Study questions: a nanobody against a Spo0E-family phosphatase

How does a binder hold a surface that is greasy in the middle and charged around the edge? The site here offers oily side chains and an aromatic ring, which favor close, water-excluding contact. Around them sit acids, a base and polar groups, which penalize a greasy or wrongly charged neighbor. A good binder has to satisfy both kinds of surface at once.

The target is an aspartyl-phosphate phosphatase of the Spo0E family, from Bacillaceae. Such enzymes are known for restraining sporulation by removing phosphate from the regulator Spo0A. The binder is a nanobody, a single antibody domain that makes contact mainly through three loops, CDR1, CDR2 and CDR3. Structures and outcomes alike are computed, not measured: each verdict is a prediction resting on how a modelled interface scores.

Target sequence: MERLCCEESLLKIEMLREKMVSTALLYGFNHPLVLEYSQKIDEKHNEFLTKQKKRIVFQTKIKENVLP
Starting nanobody: QVQLVESGGGSVQAGGSLRLSCAASGSIDDNYAFGWFRQAPGKEREGVAALIISTGRTYYADSVKGRFTVSLDNAKNTVYLQMNSLKPEDTALYYCAALRLLYGGGRRLVLLYYWGQGTQVTVSA

Here is the predicted structure of the unmutated complex.
């Protein structure tokens, strides 16, 4: 299977969600790793949004340059 | 703001079943997970089960695997805990919780989570 440009970021976000939830379940919300995983999820999500915006802008410019 | 209201607790004999409900209201969305926690007298609160809203993935404490099932009715924003083959050791005050998983923006110093008031489950031998 071919990888899309954003697939690795989405997989990392899903792994971080699993770690955050399982850590909270085992150790409670006050465990410092729960906050750390939350911060990493936000960081990866911001990176994903940046990559997504670049792809959308590129595709929009291609459509604007291709006249019917 | 999220509010959580548990129901369905009660008394049952060992081997019996109960179904807990947790109705969520307010600004809850796919960026949350639901959890069930419990606290028996004289013991620390412990996690029981969790469900990630966006994916439906579930997690269980080893002590309840195969006996308890967490599920979500998205249309009602209600999470359930089906408890089968109950044991006296399951006697506890059960709490519903919601945890926000995604916030966006800059680095944060605190988490956003909510607790319900709890519902009592009593299992007699």

Residues are numbered sequentially along each chain, not by an antibody scheme. On the target, the greasy patch includes Met20, Val21, Leu25, Leu26, Val34 and Leu35, all helical, plus Phe29 in a loop. The polar rim includes Glu14, Arg17, Glu18, Gln39, Asp42, His45 and Asn46. In the starting model, the binder's CDR2 lies near Arg17, Val21 and Leu25, while its long CDR3 covers Met20 and Phe29 and reaches Asp42 through backbone hydrogen bonds. Each step below changes the working design, meaning the best one so far. Try to answer each question before reading on.

Q: Would you expect S54Y to loosen this binder's hold on the target?

A: Yes, it is predicted to loosen it, by a wide margin, so the working design keeps Ser54. This CDR2 serine is small and hydrogen-bonds to the target's Arg17. With tyrosine there, the model finds no placement it can trust. Tyrosine can also hydrogen-bond, so the likelier problem is its bulk.

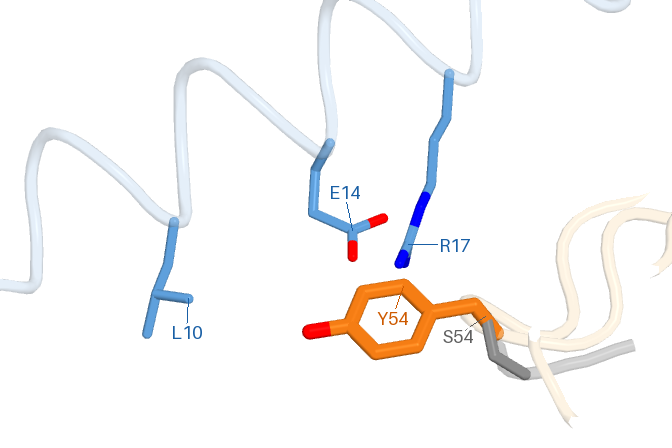
Close-up of S54Y laid onto the earlier design's pose, with the old side chain gray, the new one orange and the target's Leu10, Glu14 and Arg17 blue. Each close-up shows one of several predicted models, with close polar atoms joined by dashes; the text follows the consensus of the predictions, so the two can differ.

Q: In the computational model, does Y59W/R107S tighten or loosen the complex with the target?

A: It tightens the complex, a plain predicted gain, and both mutations are carried forward. In CDR2, Tyr59 packs against the target's Glu18 and Val21; Trp59 packs against Ser22, Leu25 and Leu26 instead. Position 107, in CDR3, has no steady target contact before or after. The binder's Ile52 also picks up packing on Glu18, while Gly105 loses a backbone hydrogen bond to Asn46. Trp59's larger greasy surface against two leucines may help, but the two mutations arrive together and the credit stays shared.

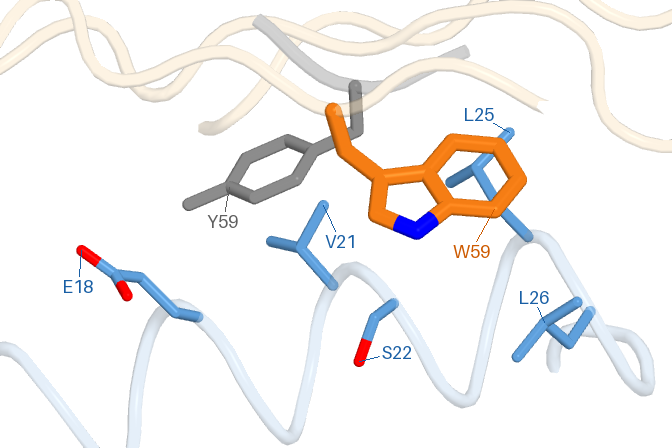
Close-up of Y59W, with the target's Glu18, Val21, Ser22, Leu25 and Leu26.

Q: Gain, loss or no change from A50G/S54F?

A: Loss, and a large one in the prediction; neither mutation is kept. Both positions are in CDR2. Ala50 packs on the target's Leu25, and glycine has no side chain to do that. Ser54 hydrogen-bonds to Arg17, which phenylalanine's side chain cannot do. The model gives no reliable pose for the pair. Bulk at position 54 is a plausible cause, as it is for tyrosine there, but this step cannot separate it from the change at 50.

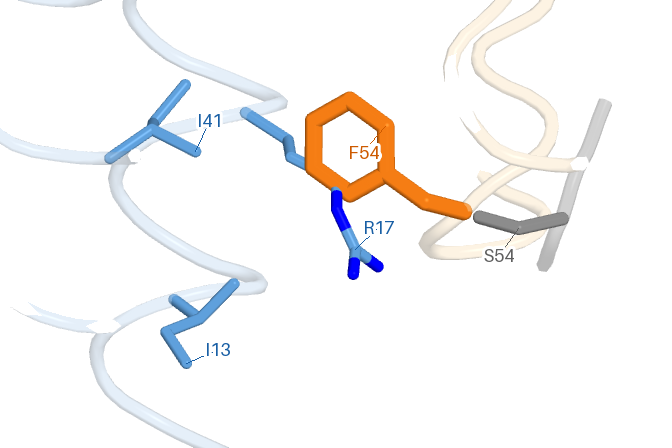
Close-up of S54F laid onto the earlier design's pose, with the target's Ile13, Arg17 and Ile41.

Q: Could you kindly advise me whether W59G/G104D weakens or strengthens the grip of this binder on the target?

A: It weakens the predicted grip severely, so Trp59 and Gly104 stay. Trp59 packs on the target's Ser22, Leu25 and Leu26, and glycine gives all of that up. Gly104, in CDR3, makes a backbone hydrogen bond to Asp42, and aspartate would bring a negative charge close to that acid. Lost packing and like-charge repulsion are both reasonable suspects. The modelled pose is too uncertain to say which matters more.

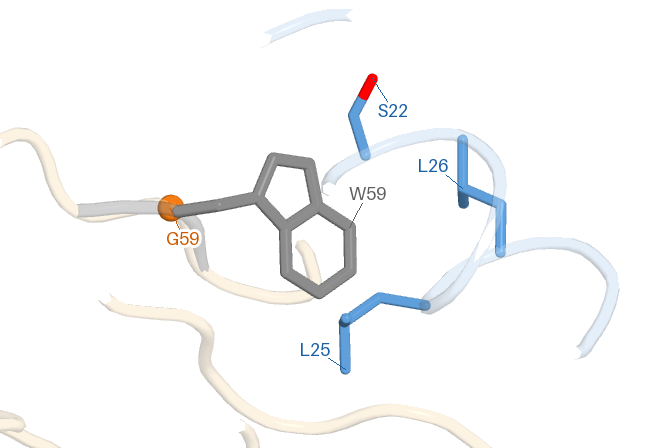
Close-up of W59G laid onto the earlier design's pose, with the target's Ser22, Leu25 and Leu26.

Q: Is binding lost with R100F/G105Q?

A: Yes, predicted binding declines, plainly though not drastically, and the working design is unchanged. Both positions are in CDR3. Arg100 only grazes the target's Met20, and Phe100 does no more. Gly105 lies lightly against Asp42 and Asn46, whereas Gln105 packs on Leu49. Asn31 in CDR1 even gains a hydrogen bond to Arg17. The contacts therefore do not explain the decline.

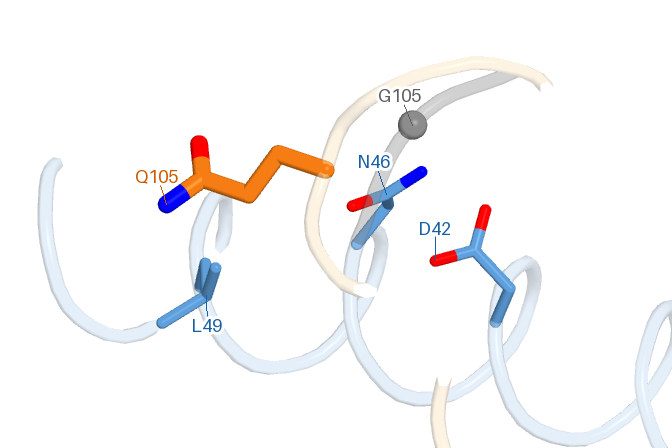
Close-up of G105Q, with the target's Asp42, Asn46 and Leu49.

Q: Does L99K/G106N bring about stronger binding than that of the working design?

A: No, predicted binding weakens greatly, and both mutations are dropped. Leu99, in CDR3, packs on the target's Met20 and Phe29, right in the greasy patch. Gly106, further along the same loop, makes only slight contact with Asp42. The altered complex has no dependable pose. A likely reason is that lysine's positive charge is poorly suited to oily surroundings, though the effect of asparagine at 106 is not isolated.

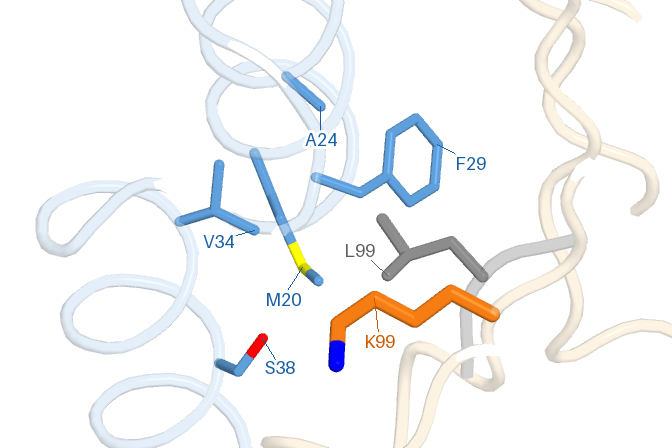
Close-up of L99K, with the target's Met20, Ala24, Phe29, Val34 and Ser38.

Q: Would you expect G104Y to loosen this binder's hold on the target?

A: Yes, the prediction is that it loosens, and by a lot, so Gly104 remains. This CDR3 glycine has a backbone hydrogen bond to the target's Asp42. With tyrosine, the model no longer places the binder with confidence. The large ring may not fit in this version of the loop, where position 102 is still leucine.

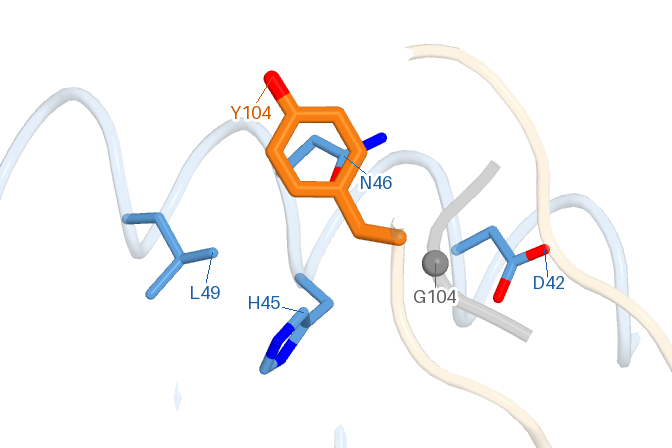
Close-up of G104Y laid onto the earlier design's pose, with the target's Asp42, His45, Asn46 and Leu49.

Q: In the computational model, does G105F/Y113F tighten or loosen the complex with the target?

A: It loosens the complex heavily, and the working design keeps Gly105 and Tyr113. Both are in CDR3. Gly105 rests lightly by the target's Asp42 and Asn46. Tyr113 packs on Phe29 and hydrogen-bonds to Asn30. Phenylalanine at 113 keeps an aromatic ring but loses the hydroxyl, while at 105 it adds bulk beside polar residues. Either change could be responsible, and without a trustworthy pose the two cannot be told apart.

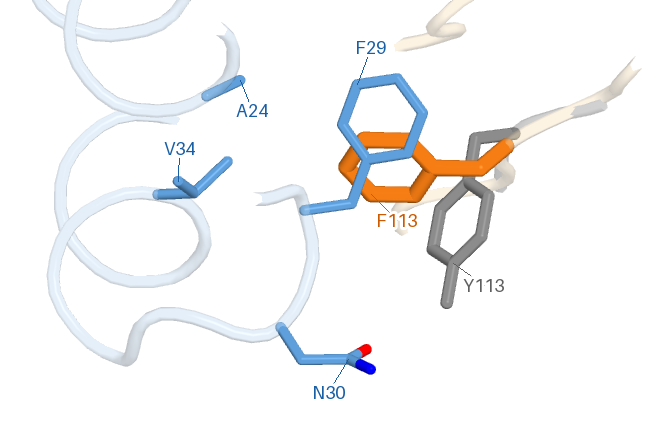
Close-up of Y113F laid onto the earlier design's pose, with the target's Ala24, Phe29, Asn30 and Val34.

Q: Gain, loss or no change from A97I?

A: Loss, again a large one by prediction, and Ala97 stays. This residue, at the start of CDR3, packs its small side chain on the target's Phe29. Isoleucine is just as greasy but bulkier, and the model cannot settle on a pose for it. Since the polarity barely changes, size is the likely obstacle.

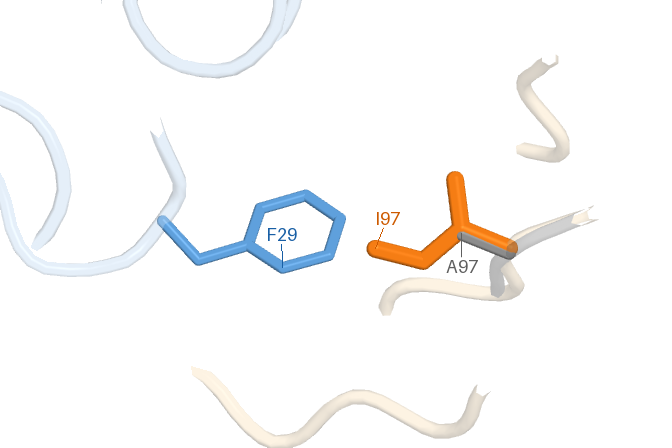
Close-up of A97I laid onto the earlier design's pose, with the target's Phe29.

Q: Could you kindly advise me whether L102G weakens or strengthens the grip of this binder on the target?

A: It strengthens the predicted grip, a plain gain, and Gly102 joins the working design. Leu102, in CDR3, packs on the target's His45; Gly102 only brushes Met20, Ser38, Ile41 and Asp42. Elsewhere, Asn31's side chain and Leu101's backbone each gain a hydrogen bond to Arg17, while Ser54 loses its bond to Arg17 and Tyr113 its bond to Asn30. Glycine is small and flexible, so it may let the loop settle into a better arrangement. That is an inference, but this mutation is alone, so the predicted gain belongs to it.

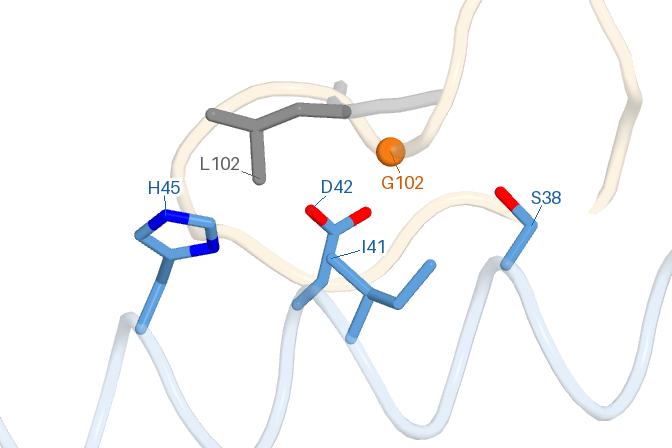
Close-up of L102G, with the target's Ser38, Ile41, Asp42 and His45.

Q: Is binding lost with G106P?

A: No, it's preserved: the prediction is about level, and the working design keeps Gly106. In the new working design, this CDR3 glycine makes a backbone hydrogen bond to the target's Asn46. Pro106 merely touches Asp42 and Asn46, but neighboring Gly105 takes up a backbone bond to Asn46, and Ser107 packs on Gln39. These replacements probably offset the lost bond.

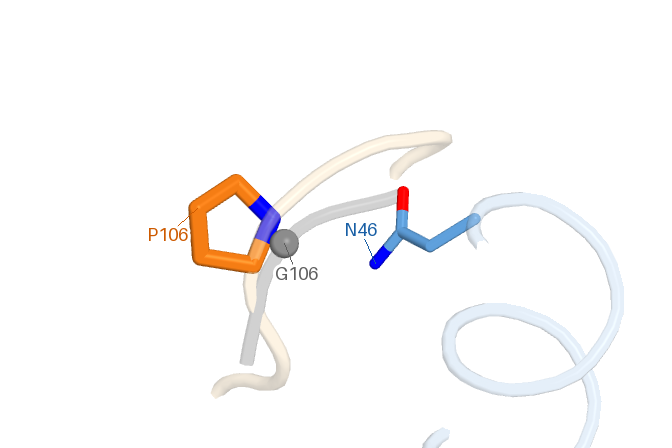
Close-up of G106P, with the target's Asn46.

Q: Does L101P/Y113L bring about stronger binding than that of the working design?

A: No, the model predicts much weaker binding, and both mutations are set aside. Leu101, in the middle of CDR3, packs on the target's Arg17, Met20 and Val21 and adds a backbone hydrogen bond to Arg17. Tyr113 packs on Phe29. The new pose is not dependable. Proline is rigid and has a different shape from leucine, and Leu113 lacks an aromatic ring to set against Phe29; either may contribute.

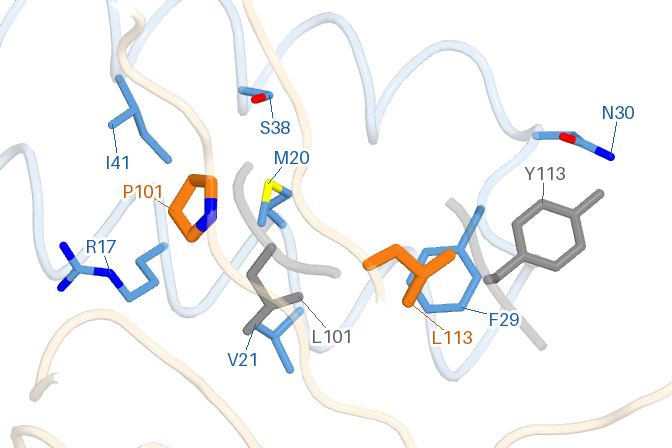
Close-up of L101P and Y113L, with the target's Arg17, Met20, Val21, Phe29, Asn30, Ser38 and Ile41.

Q: Would you expect W59V/Y103D to loosen this binder's hold on the target?

A: Yes, it is predicted to loosen it sharply, so Trp59 and Tyr103 stay. Val59 still packs on the target's Ser22 and Leu25 but gives up Leu26. In CDR3, Tyr103 packs on Asp42 and bonds to it through its backbone. Asp103 keeps that backbone bond and adds one to His45, yet sets its negative charge near Asp42's. Ser54 regains its bond to Arg17, while Leu101's backbone loses its own. Repulsion between the two acids is a likely cost, but the smaller side chain at 59 may share the blame.

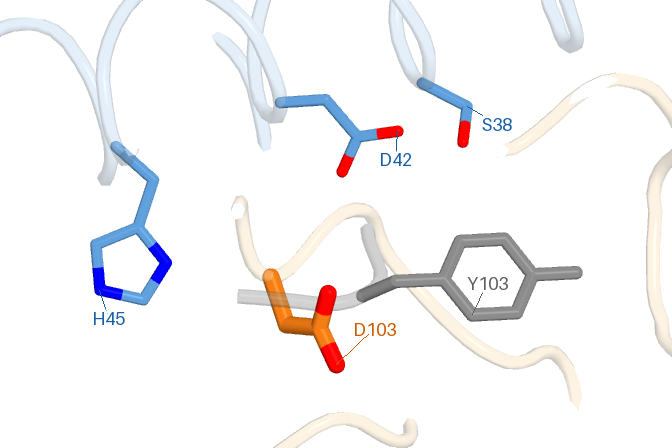
Close-up of Y103D, with the target's Ser38, Asp42 and His45.

Q: In the computational model, does G104T/L111R tighten or loosen the complex with the target?

A: Neither; the modelled complex scores about the same, and the working design is left as it was. Thr104 keeps the backbone hydrogen bond to the target's Asp42. At the far end of CDR3, Leu111 packs on Val34 and Leu35, whereas Arg111 makes no steady contact. Tyr113 regains its hydrogen bond to Asn30, and Arg108 loses a backbone bond to Gln39. The packing from 111 may be worth little here, unless Thr104 is making up for it.

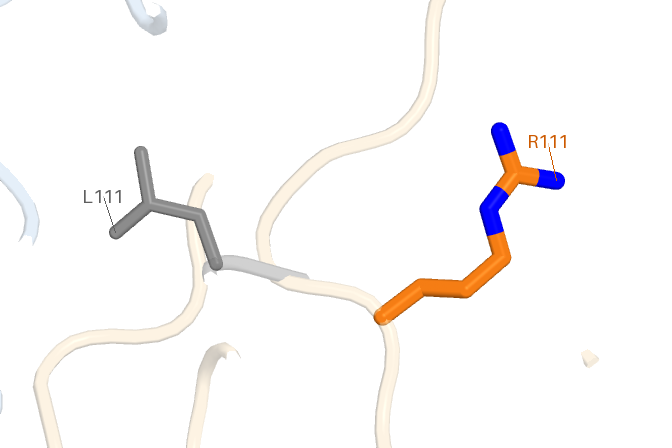
Close-up of L111R, the old binder laid onto the new pose, with no target residue close enough to be drawn.

Q: Gain, loss or no change from G104Y, now that position 102 is glycine?

A: No change to speak of in the prediction, and Gly104 is retained. Tyr104 keeps the backbone hydrogen bond to the target's Asp42, packs on Asp42 and His45, and hydrogen-bonds to Asn46. Tyr103 also reaches Ile13. These extra contacts bring no predicted gain, and the contacts do not say why. The same mutation fares far worse when 102 is leucine, so Gly102 probably leaves more room for the ring.

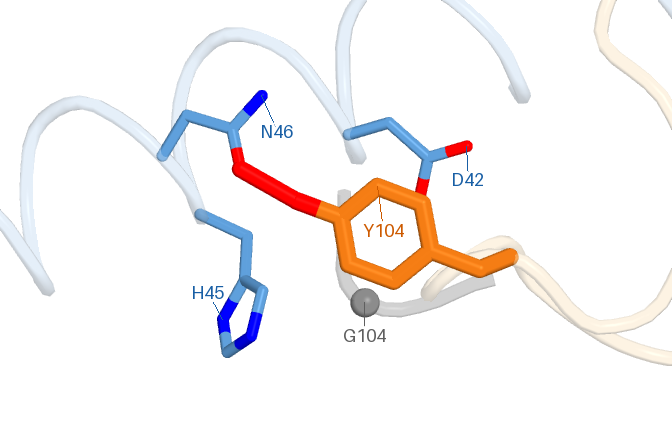
Close-up of G104Y, the old binder laid onto the new pose, with the target's Asp42, His45 and Asn46.

Q: Could you kindly advise me whether N31F weakens or strengthens the grip of this binder on the target?

A: It weakens the predicted grip greatly, and Asn31 stays. This CDR1 residue hydrogen-bonds to the target's Arg17. Phenylalanine's side chain cannot replace that bond, and the model offers no pose worth relying on. Swapping a polar group for a greasy ring beside a charged residue is the likely fault.

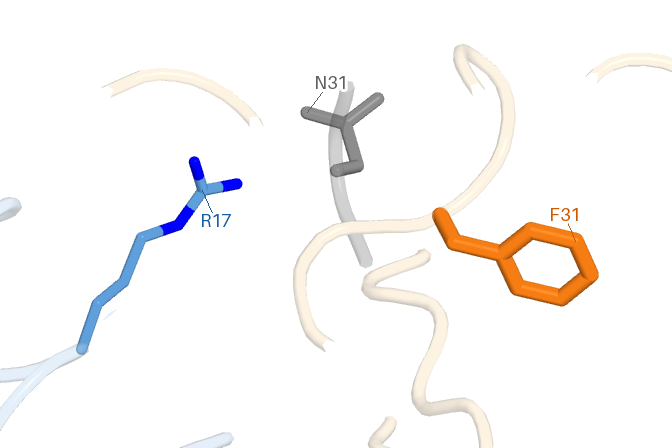
Close-up of N31F laid onto the earlier design's pose, with the target's Arg17.

Q: Is binding lost with T55S/W59Y?

A: No, it's preserved, with a predicted result about equal to the working design, which keeps Thr55 and Trp59. Both positions are in CDR2. Thr55 packs on the target's Glu14, and Ser55 scarcely reaches it. Tyr59 trades Leu25 and Leu26 for Glu18 and Val21 while holding on to Ser22. A large aromatic ring seems to find useful partners here in either form.

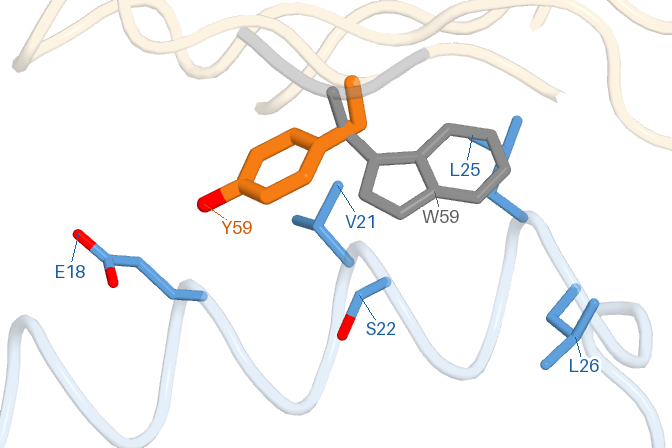
Close-up of W59Y, with the target's Glu18, Val21, Ser22, Leu25 and Leu26.

Q: Does L101Q/G104A bring about stronger binding than that of the working design?

A: No, predicted binding weakens by a wide margin, and neither mutation is kept. Leu101 packs on the target's Arg17, Met20 and Val21, with a backbone bond to Arg17. Gln101 turns to Ser38 and Ile41, hydrogen-bonding to Ser38's side chain and backbone. Ala104 loses the backbone bond to Asp42. Backbone bonds from Tyr103 to Asp42 and from Arg108 to Gln39 go too, as does Leu111's packing on Val34, while Ser54 gains a bond to Glu14. Polar glutamine is probably a poor stand-in for leucine's greasy contact, but alanine's share is unknown.

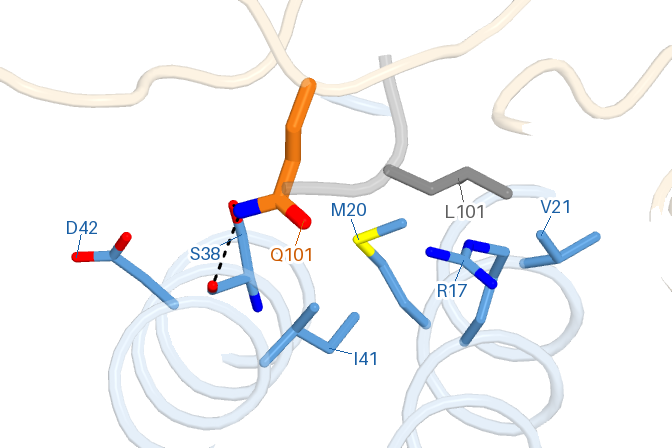
Close-up of L101Q, with the target's Arg17, Met20, Val21, Ser38, Ile41 and Asp42.

The best design overall is therefore the working design with Y59W, R107S and L102G. It is predicted to be far better than the starting nanobody, with a confidently modelled interface.

Final design: QVQLVESGGGSVQAGGSLRLSCAASGSIDDNYAFGWFRQAPGKEREGVAALIISTGRTWYADSVKGRFTVSLDNAKNTVYLQMNSLKPEDTALYYCAALRLGYGGGSRLVLLYYWGQGTQVTVSA

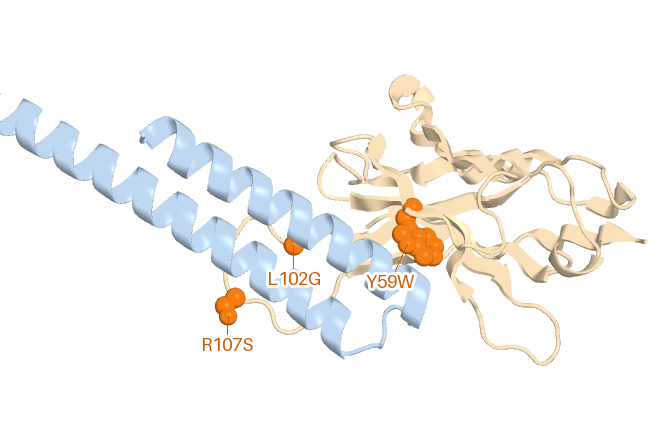
The whole final complex, target pale blue and binder pale orange, with the side chains that differ from the start shown as orange spheres.

What does this target want from a binder? For its greasy patch, the predictions favor leucine at 99 and 101, facing Met20, Val21 and Phe29. Lysine at 99, and proline or glutamine at 101, appear only in pairs that fare far worse. Position 97 needs something small against Phe29, since isoleucine alone is heavily penalized. Position 59 suits a large aromatic: tryptophan and tyrosine come out about level in the one pair that compares them directly, while glycine and valine occur only in losing pairs. Tyrosine at 113 looks worth keeping for its packing on Phe29, though its replacements were never tested alone.

At the polar rim, the predictions favor asparagine at 31, within reach of Arg17, and a small residue at 54. Near Asp42, it seems wise to avoid added negative charge, although aspartate at 103 and at 104 was tried only alongside other changes. Glycine at 102 is the clearest single improvement, and it appears to decide whether tyrosine at 104 is tolerated. Proline at 106 is tolerated as well, and arginine at 111 is neutral in its pair, so those positions look more forgiving.

The broad lesson is to match greasy with greasy, keep small residues where space is short, respect the charges at the rim, and let a long loop relax. More contacts do not guarantee a better prediction, and whether any of these designs really binds remains unknown.